# Tuning a nanobody against a Capnocytophaga LytTR-type protein

The target is an HTH LytTR-type domain-containing protein from Capnocytophaga, and the sequence used here may be just one domain of it.

Target sequence: MYVEAILNPNYVLMTQEGTYLVEYLIGEVVFTTSISRAMIFTDLHVAHRFKTLLYERFRIKVSVNTYIY

Its site has two neighboring parts. One is a stretch of strand and loop, where acidic E23 and E28 lie among hydrophobic Y24, L25, I26 and V30, with R37 and M39 nearby. The other is a helical face that mixes hydrophobic V46, F50, L53 and F58 with basic R49 and R57.

The binder is a nanobody of 124 residues, numbered sequentially along its chain, without an antibody numbering scheme.

Starting design: QVQLVESGGGLVQTGDSLRLSCAASGRTFSIYAMGWFRQAPGKERELVAAISRSGERTYYADFAKGRFTISRDNAKNMLYLRMSSLKPEDTAVYYCAAELLFFGDTPFEEADYWGQGTQVTVSS

Predicted complex (target, then binder):
Amino acid sequence: MYVEAILNPNYVLMTQEGTYLVEYLIGEVVFTTSISRAMIFTDLHVAHRFKTLLYERFRIKVSVNTYIY
Amino acid sequence: QVQLVESGGGLVQTGDSLRLSCAASGRTFSIYAMGWFRQAPGKERELVAAISRSGERTYYADFAKGRFTISRDNAKNMLYLRMSSLKPEDTAVYYCAAELLFFGDTPFEEADYWGQGTQVTVSS
Repeated sequence: MYVEAILNPNYVLMTQEGTYLVEYLIGEVVFTTSISRAMIFTDLHVAHRFKTLLYERFRIKVSVNTYIY
Repeated sequence: QVQLVESGGGLVQTGDSLRLSCAASGRTFSIYAMGWFRQAPGKERELVAAISRSGERTYYADFAKGRFTISRDNAKNMLYLRMSSLKPEDTAVYYCAAELLFFGDTPFEEADYWGQGTQVTVSS
């Protein structure tokens, strides 16, 4: 784990089934089990706004998880 | 950031085809969804087409379906819009935009970057 990753963490959106948000385009949402394809958020506020969108529009619940390898 | 520069606009006749290009420079192009918007005089800016960050998914406004094709080349950091069967109603300034959360209905609020626009004029 690098000091830069601790200071500037990345985030992913994850379902309870262990899948990750890949991409969103106007009414279409894609999830994958492969974290390497996951959409990476660098801004926590943006990640939370998208979490809210997923629930409001699609009734999909996700958690915002810190991504560090 | 990301800087976006459109090109390929011009004056064409009804029925012509035209390809717009958007060159991106700066940080990673491939993490952004991309879109083309247009604004005619006296009208609000409207979404024309959008494409997902991978290029695997596309969206078209009703007026664009069957006539316009959006595509991207992530290796070259390029976005394209091929327009065919052009009509005078397609006359507008066309803008390239990039954003992580491309919602379609409020892309301006979430759009991180916009180009300066390229004029397309379609004569009768």

Its CDR2 loop meets the region around target E23, while CDR3 reaches across to the helical face. Each mutant carries one replacement and is compared with the template, the best design so far. All structures and binding effects here come from computation, not experiment.

## 1. L101->V

Binding to the target under L101->V is predicted to be preserved. In the template, this CDR3 leucine rests against target F50, and the shorter valine touches both F50 and L53. Meanwhile, the contact with target Y24 passes from binder F103 to F102. Either aliphatic side chain seems to suit this hydrophobic patch, and the template keeps its leucine.

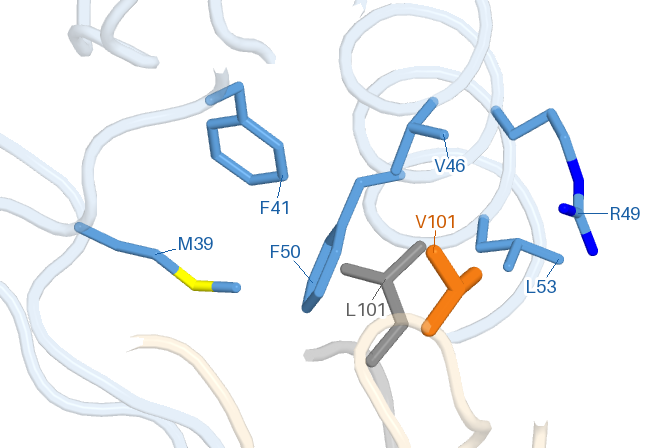
Binder L101->V near target V46, R49, F50 and L53, with the old side chain in gray, the new one in orange and target residues in blue. These views use one predicted model apiece and draw its polar contacts as dashes; only those that persist from model to model count as bonds in the text.

## 2. S54->H

The S54->H mutant shows reduced predicted binding. Binder S54, in CDR2, hydrogen-bonds to target E23 through both its backbone and its hydroxyl. With histidine, the complex cannot be modelled reliably, so there are no new contacts to read. A plausible explanation is that the bulky ring cannot reproduce the close fit of a small hydroxyl against the carboxylate. Serine stays.

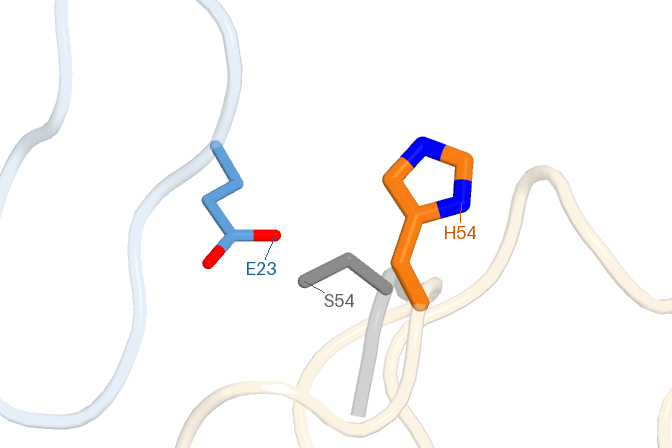
Binder S54->H beside target E23.

## 3. F102->L

With F102->L included, the binder is expected to track the template closely. The CDR3 phenylalanine lies against target L25 and I26, whereas leucine reaches only I26. Binder R57 also loses its contact with target V30. These losses carry no clear cost, which suggests that the aromatic ring contributes little here. The replacement is not carried forward.

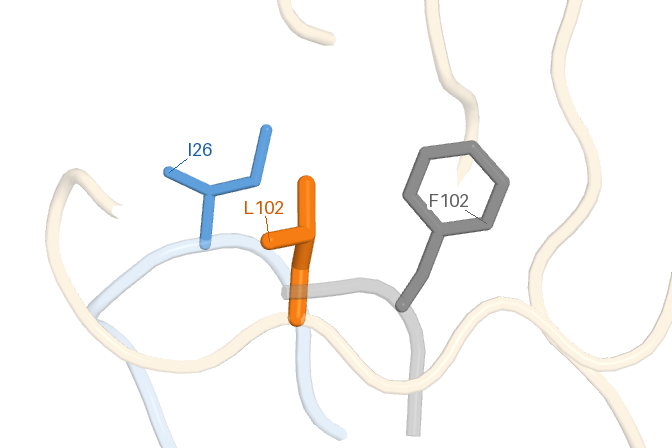
Binder F102->L beside target I26, with the old binder laid onto the new pose.

## 4. S52->R

In the modelled complex, S52->R is an affinity-reducing change. Binder S52, in CDR2, hydrogen-bonds to target E23 and sits against both E23 and L25. Arginine might look like a natural partner for a glutamate, but the mutant has no dependable binding pose. Opposite charge is probably of little use if the side chain has no room. The template is unchanged.

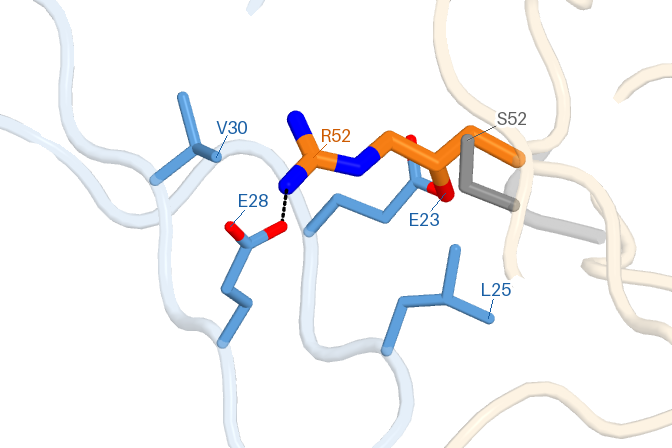
Binder S52->R among target E23, L25, E28 and V30.

## 5. F102->P

The F102->P mutant is built from the template and is predicted to be the stronger binder. Where phenylalanine lay against target L25 and I26, proline nestles among Y24, F50 and L53, and its backbone hydrogen-bonds to target R57.

The neighbors shift too. Binder F103 trades target Y24 for R49, and the backbones of F103 and G104 both gain hydrogen bonds to target R57. Proline restricts the backbone as neither phenylalanine nor leucine does, so the gain may come from a loop shape that better matches the helical face. This mutant becomes the template.

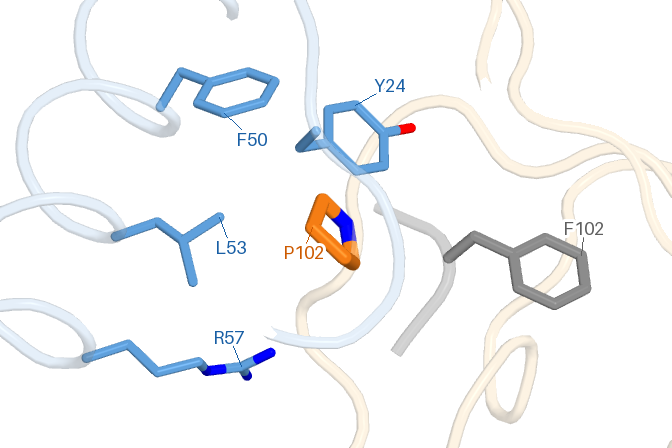
Binder F102->P with target Y24, F50, L53 and R57, the old binder laid onto the new pose.

## 6. S52->L

Predicted binding under S52->L is severely impaired. In the current template, the serine still touches target E23 and hydrogen-bonds to it. Leucine cannot make that side-chain bond and would put hydrophobic bulk next to a carboxylate. No trustworthy pose emerges, so crowding and loss of the hydroxyl remain likely causes that cannot be separated. Serine is retained.

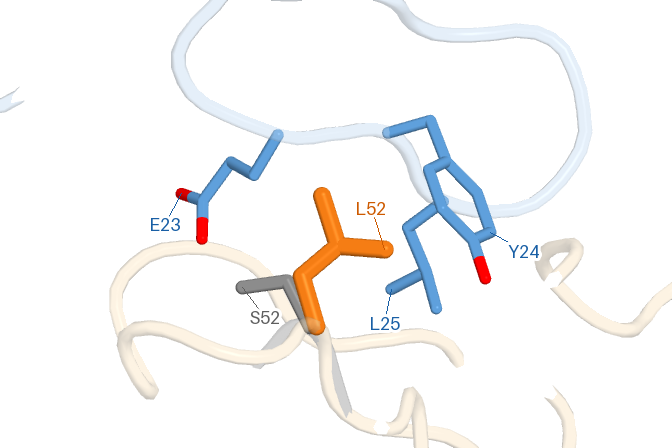
Binder S52->L near target E23, Y24 and L25, with the mutant laid onto the earlier design's pose.

## 7. R53->V

The R53->V mutant shows weaker computed binding. This CDR2 arginine hydrogen-bonds to the backbone of target V22, R37 and A38, and lies along E23 and M39. With valine, the nanobody's placement becomes uncertain. Arginine's long reach and hydrogen-bond donors suit exposed backbone carbonyls, and a short hydrocarbon presumably cannot bridge these segments of the target. The template keeps R53.

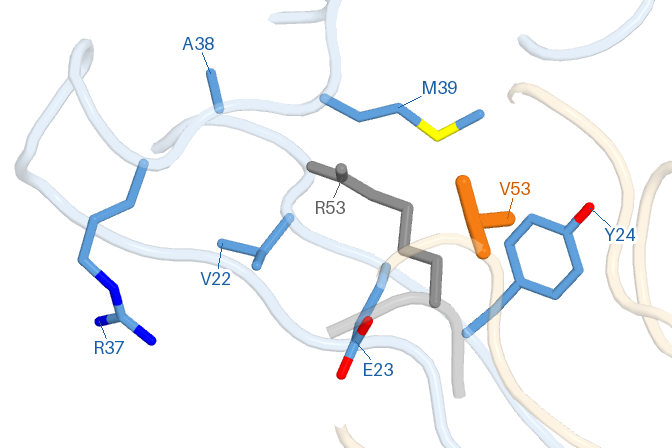
Binder R53->V near target V22, E23, R37, A38 and M39.

## 8. S52->K

As long as S52->K is included, the binder is expected to fall far short of the template. The serine's snug hydrogen bond to target E23 gives way to a complex that cannot be placed with confidence. Lysine, like arginine, offers a complementary charge, but on a much longer side chain. Fit appears to matter more than charge here, and lysine is discarded.

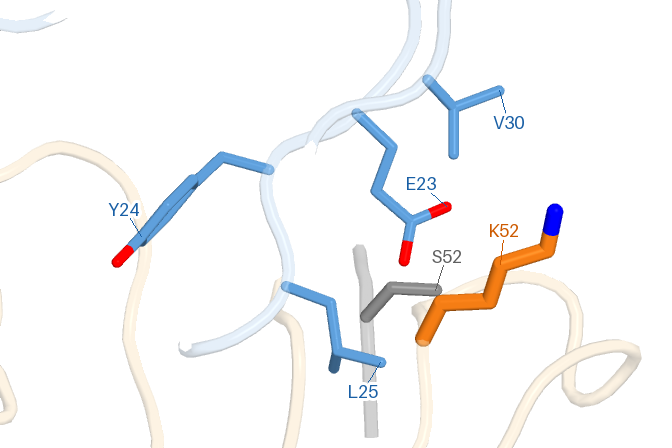
Binder S52->K near target E23, Y24, L25 and V30.

## 9. I31->V

For the modelled complex, I31->V is affinity-neutral. Binder I31 sits in CDR1 and only grazes target M39, while valine makes no consistent contact at all. Trimming a side chain at the rim of the interface seems to cost little. Isoleucine stays.

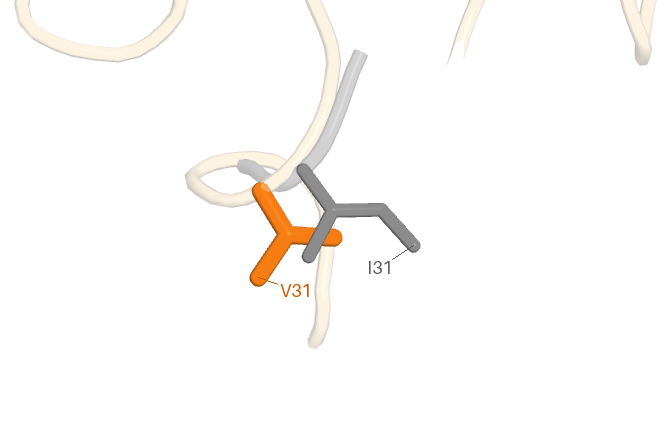
Binder I31->V, with no target residue close enough to be drawn.

## 10. I31->Y

Made from the same template, the I31->Y mutant is predicted to be neither stronger nor weaker. Isoleucine brushes target M39, and the larger tyrosine extends to I40 and T42 as well, but all these contacts are faint. The ring apparently finds no pocket to settle into, and it is not kept.

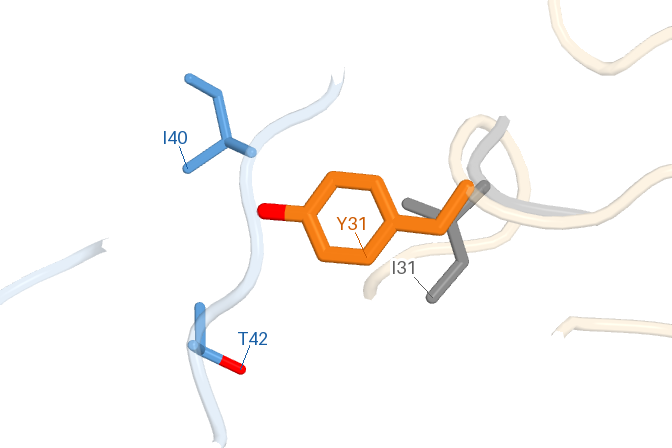
Binder I31->Y near target I40 and T42.

## 11. L101->P

Binding under L101->P is predicted to be impaired. In this template, binder L101 leans on target R49 and F50, and proline keeps only F50. The effects spread along CDR3: P102 and F103 lose their backbone hydrogen bonds to target R57, and P107 loses contact with target I26.

Since the shorter valine was tolerated in the earlier template, size alone is an unlikely explanation. A proline directly before P102 may bend the loop away from its partners. Leucine remains.

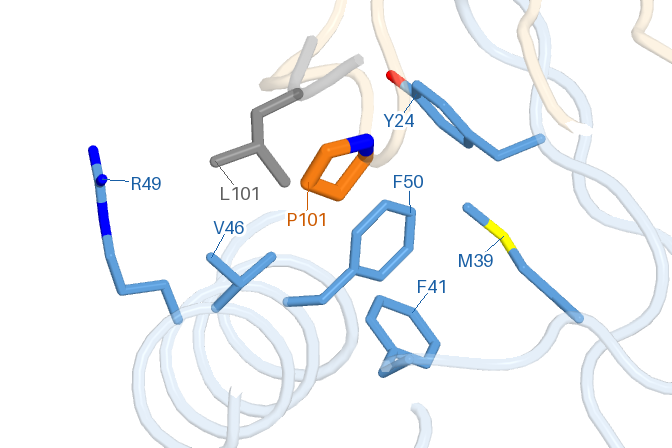
Binder L101->P near target Y24, V46, R49 and F50.

## 12. S52->M

The S52->M mutant shows greatly reduced predicted binding. Methionine is flexible, but it lacks the hydroxyl that serine presents to target E23, and again no reliable pose results. Arginine, leucine, lysine and methionine differ in charge and shape, yet all are larger than serine. The simplest inference is a tight space suited to a small hydrogen-bond donor, and the template keeps S52.

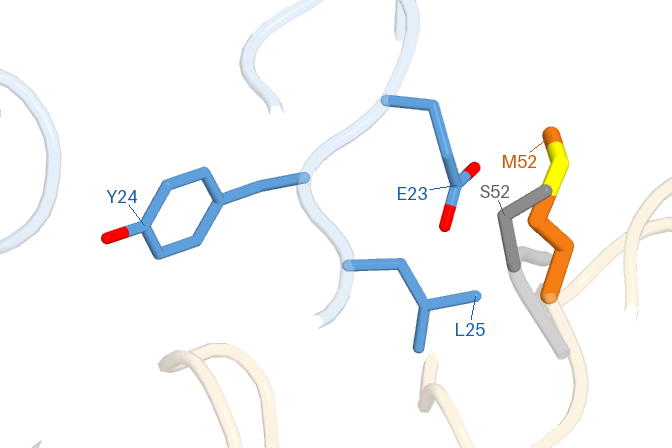
Binder S52->M near target E23, Y24 and L25.

## 13. G104->K

With G104->K in place, the binder is expected to stay about level with the template. This CDR3 glycine hydrogen-bonds to target R57 through its backbone, and lysine does the same, although binder P102 loses its own bond to that arginine. A backbone interaction needs no particular side chain, which may explain the tolerance. Lysine adds no new contact and is not adopted.

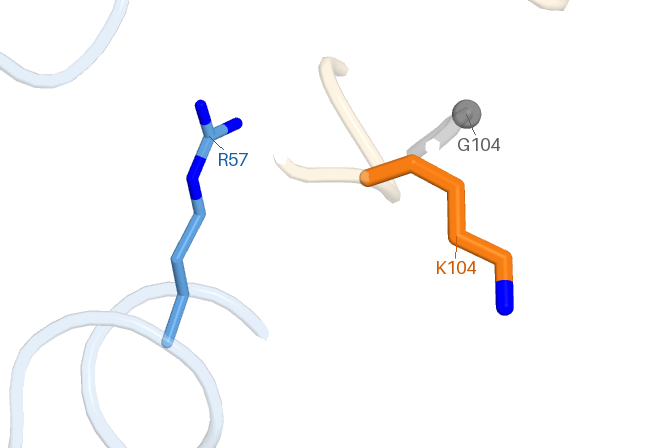
Binder G104->K beside target R57.

## 14. T58->L

T58->L is computed to be an affinity-neutral change. The threonine, in CDR2, makes only glancing contact with target L25, and so does leucine. A more hydrophobic side chain probably gains nothing because it is too peripheral to bury much surface. Threonine stays.

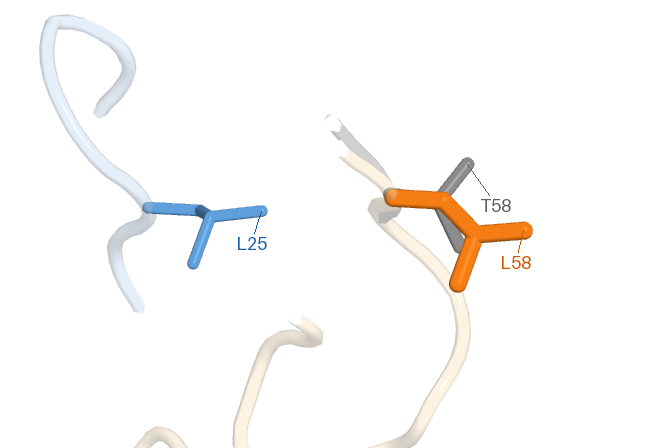
Binder T58->L beside target L25.

## 15. S54->T

Built from the template, the S54->T mutant is the stronger binder in the prediction. Threonine preserves serine's backbone and side-chain hydrogen bonds to target E23, and it also packs against that residue. Unlike histidine, it keeps the hydroxyl and adds only a methyl group, which plausibly tightens the fit without disturbing the bonds. The new template carries T54 along with P102.

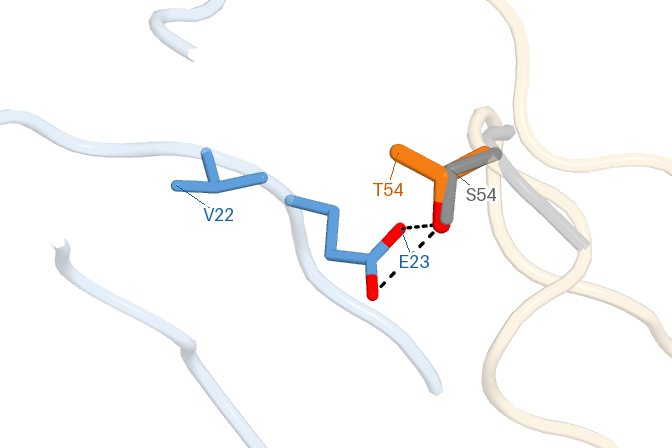
Binder S54->T beside target V22 and E23.

## 16. I31->V

Tried on the updated template, I31->V again leaves predicted binding preserved. Isoleucine and valine both skim target M39 and I40. The change in CDR2 does not seem to have given this CDR1 position a larger role, and I31 is retained.

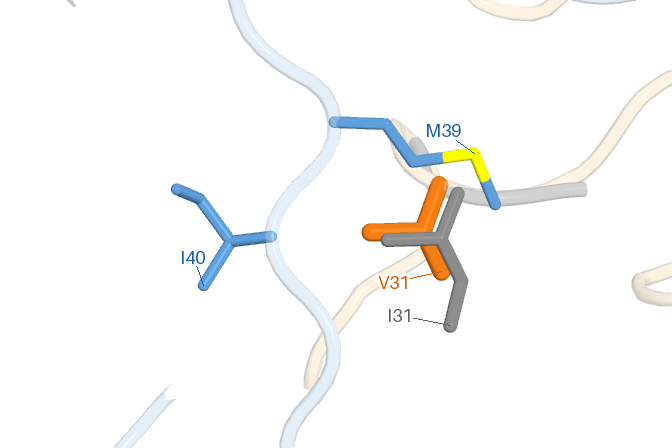
Binder I31->V near target M39 and I40.

## 17. F103->G

The F103->G mutant shows greatly improved predicted binding. The CDR3 phenylalanine packs against target R49 and L53 and makes a backbone hydrogen bond to target R57. Glycine only brushes Y24, R57 and F58, and binder G104 loses its bond to target R57 too.

The gains lie elsewhere in the loop. Binder L101 now reaches target L53, F108 settles against target I26, and E109 forms a salt bridge with target R57. Removing the ring and freeing the backbone beside the rigid P102 may let CDR3 seat itself better, although the contacts alone do not explain the size of the gain. G103 is carried forward.

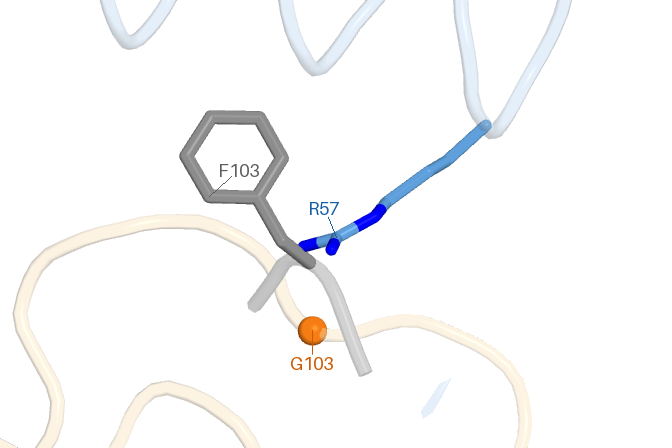
Binder F103->G beside target R57, with the old binder laid onto the new pose.

## What this target wants

The best design combines S54->T, F102->P and F103->G. It is predicted to bind far better than the starting nanobody, with a confidently modelled interface.

Final design: QVQLVESGGGLVQTGDSLRLSCAASGRTFSIYAMGWFRQAPGKERELVAAISRTGERTYYADFAKGRFTISRDNAKNMLYLRMSSLKPEDTAVYYCAAELLPGGDTPFEEADYWGQGTQVTVSS

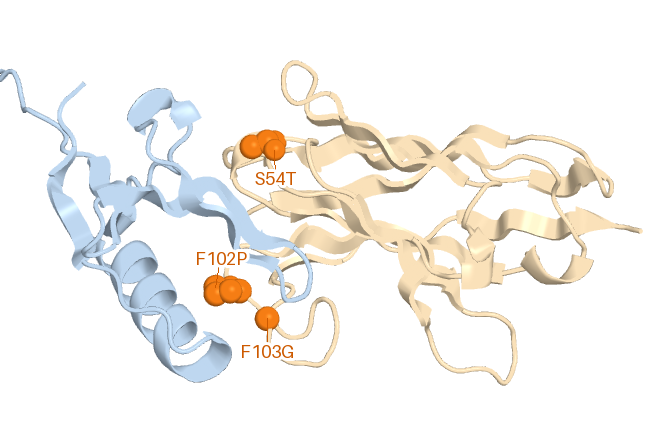
The final complex, with the target in pale blue, the binder in pale orange and side chains that differ from the start as orange spheres.

Around target E23, the predictions favor small hydroxyl side chains: serine at binder position 52 and threonine at 54. Between them, they favor an arginine at 53 that can reach the backbone of target V22 and R37. Binder E56 and R57 add salt bridges to target R37 and E28, respectively, while Y59 and F108 cover target I26, though none of these was varied.

On the helical face, the predictions favor an aliphatic residue at binder 101 followed by proline at 102 and glycine at 103. This arrangement places L101 and P102 against target F50 and L53. Target R57 is met by the P102 backbone and by acidic E109 and E110, another pair left untested.

The changes to avoid, by these predictions, are large side chains at binder 52 even when their charge complements the target, histidine at 54, a short hydrophobic residue at 53, and proline at 101 beside P102. The replacements tried at 31, 58 and 104 make little difference. Overall, the models favor a close polar fit at target E23 and a CDR3 shaped to lie against the helical face.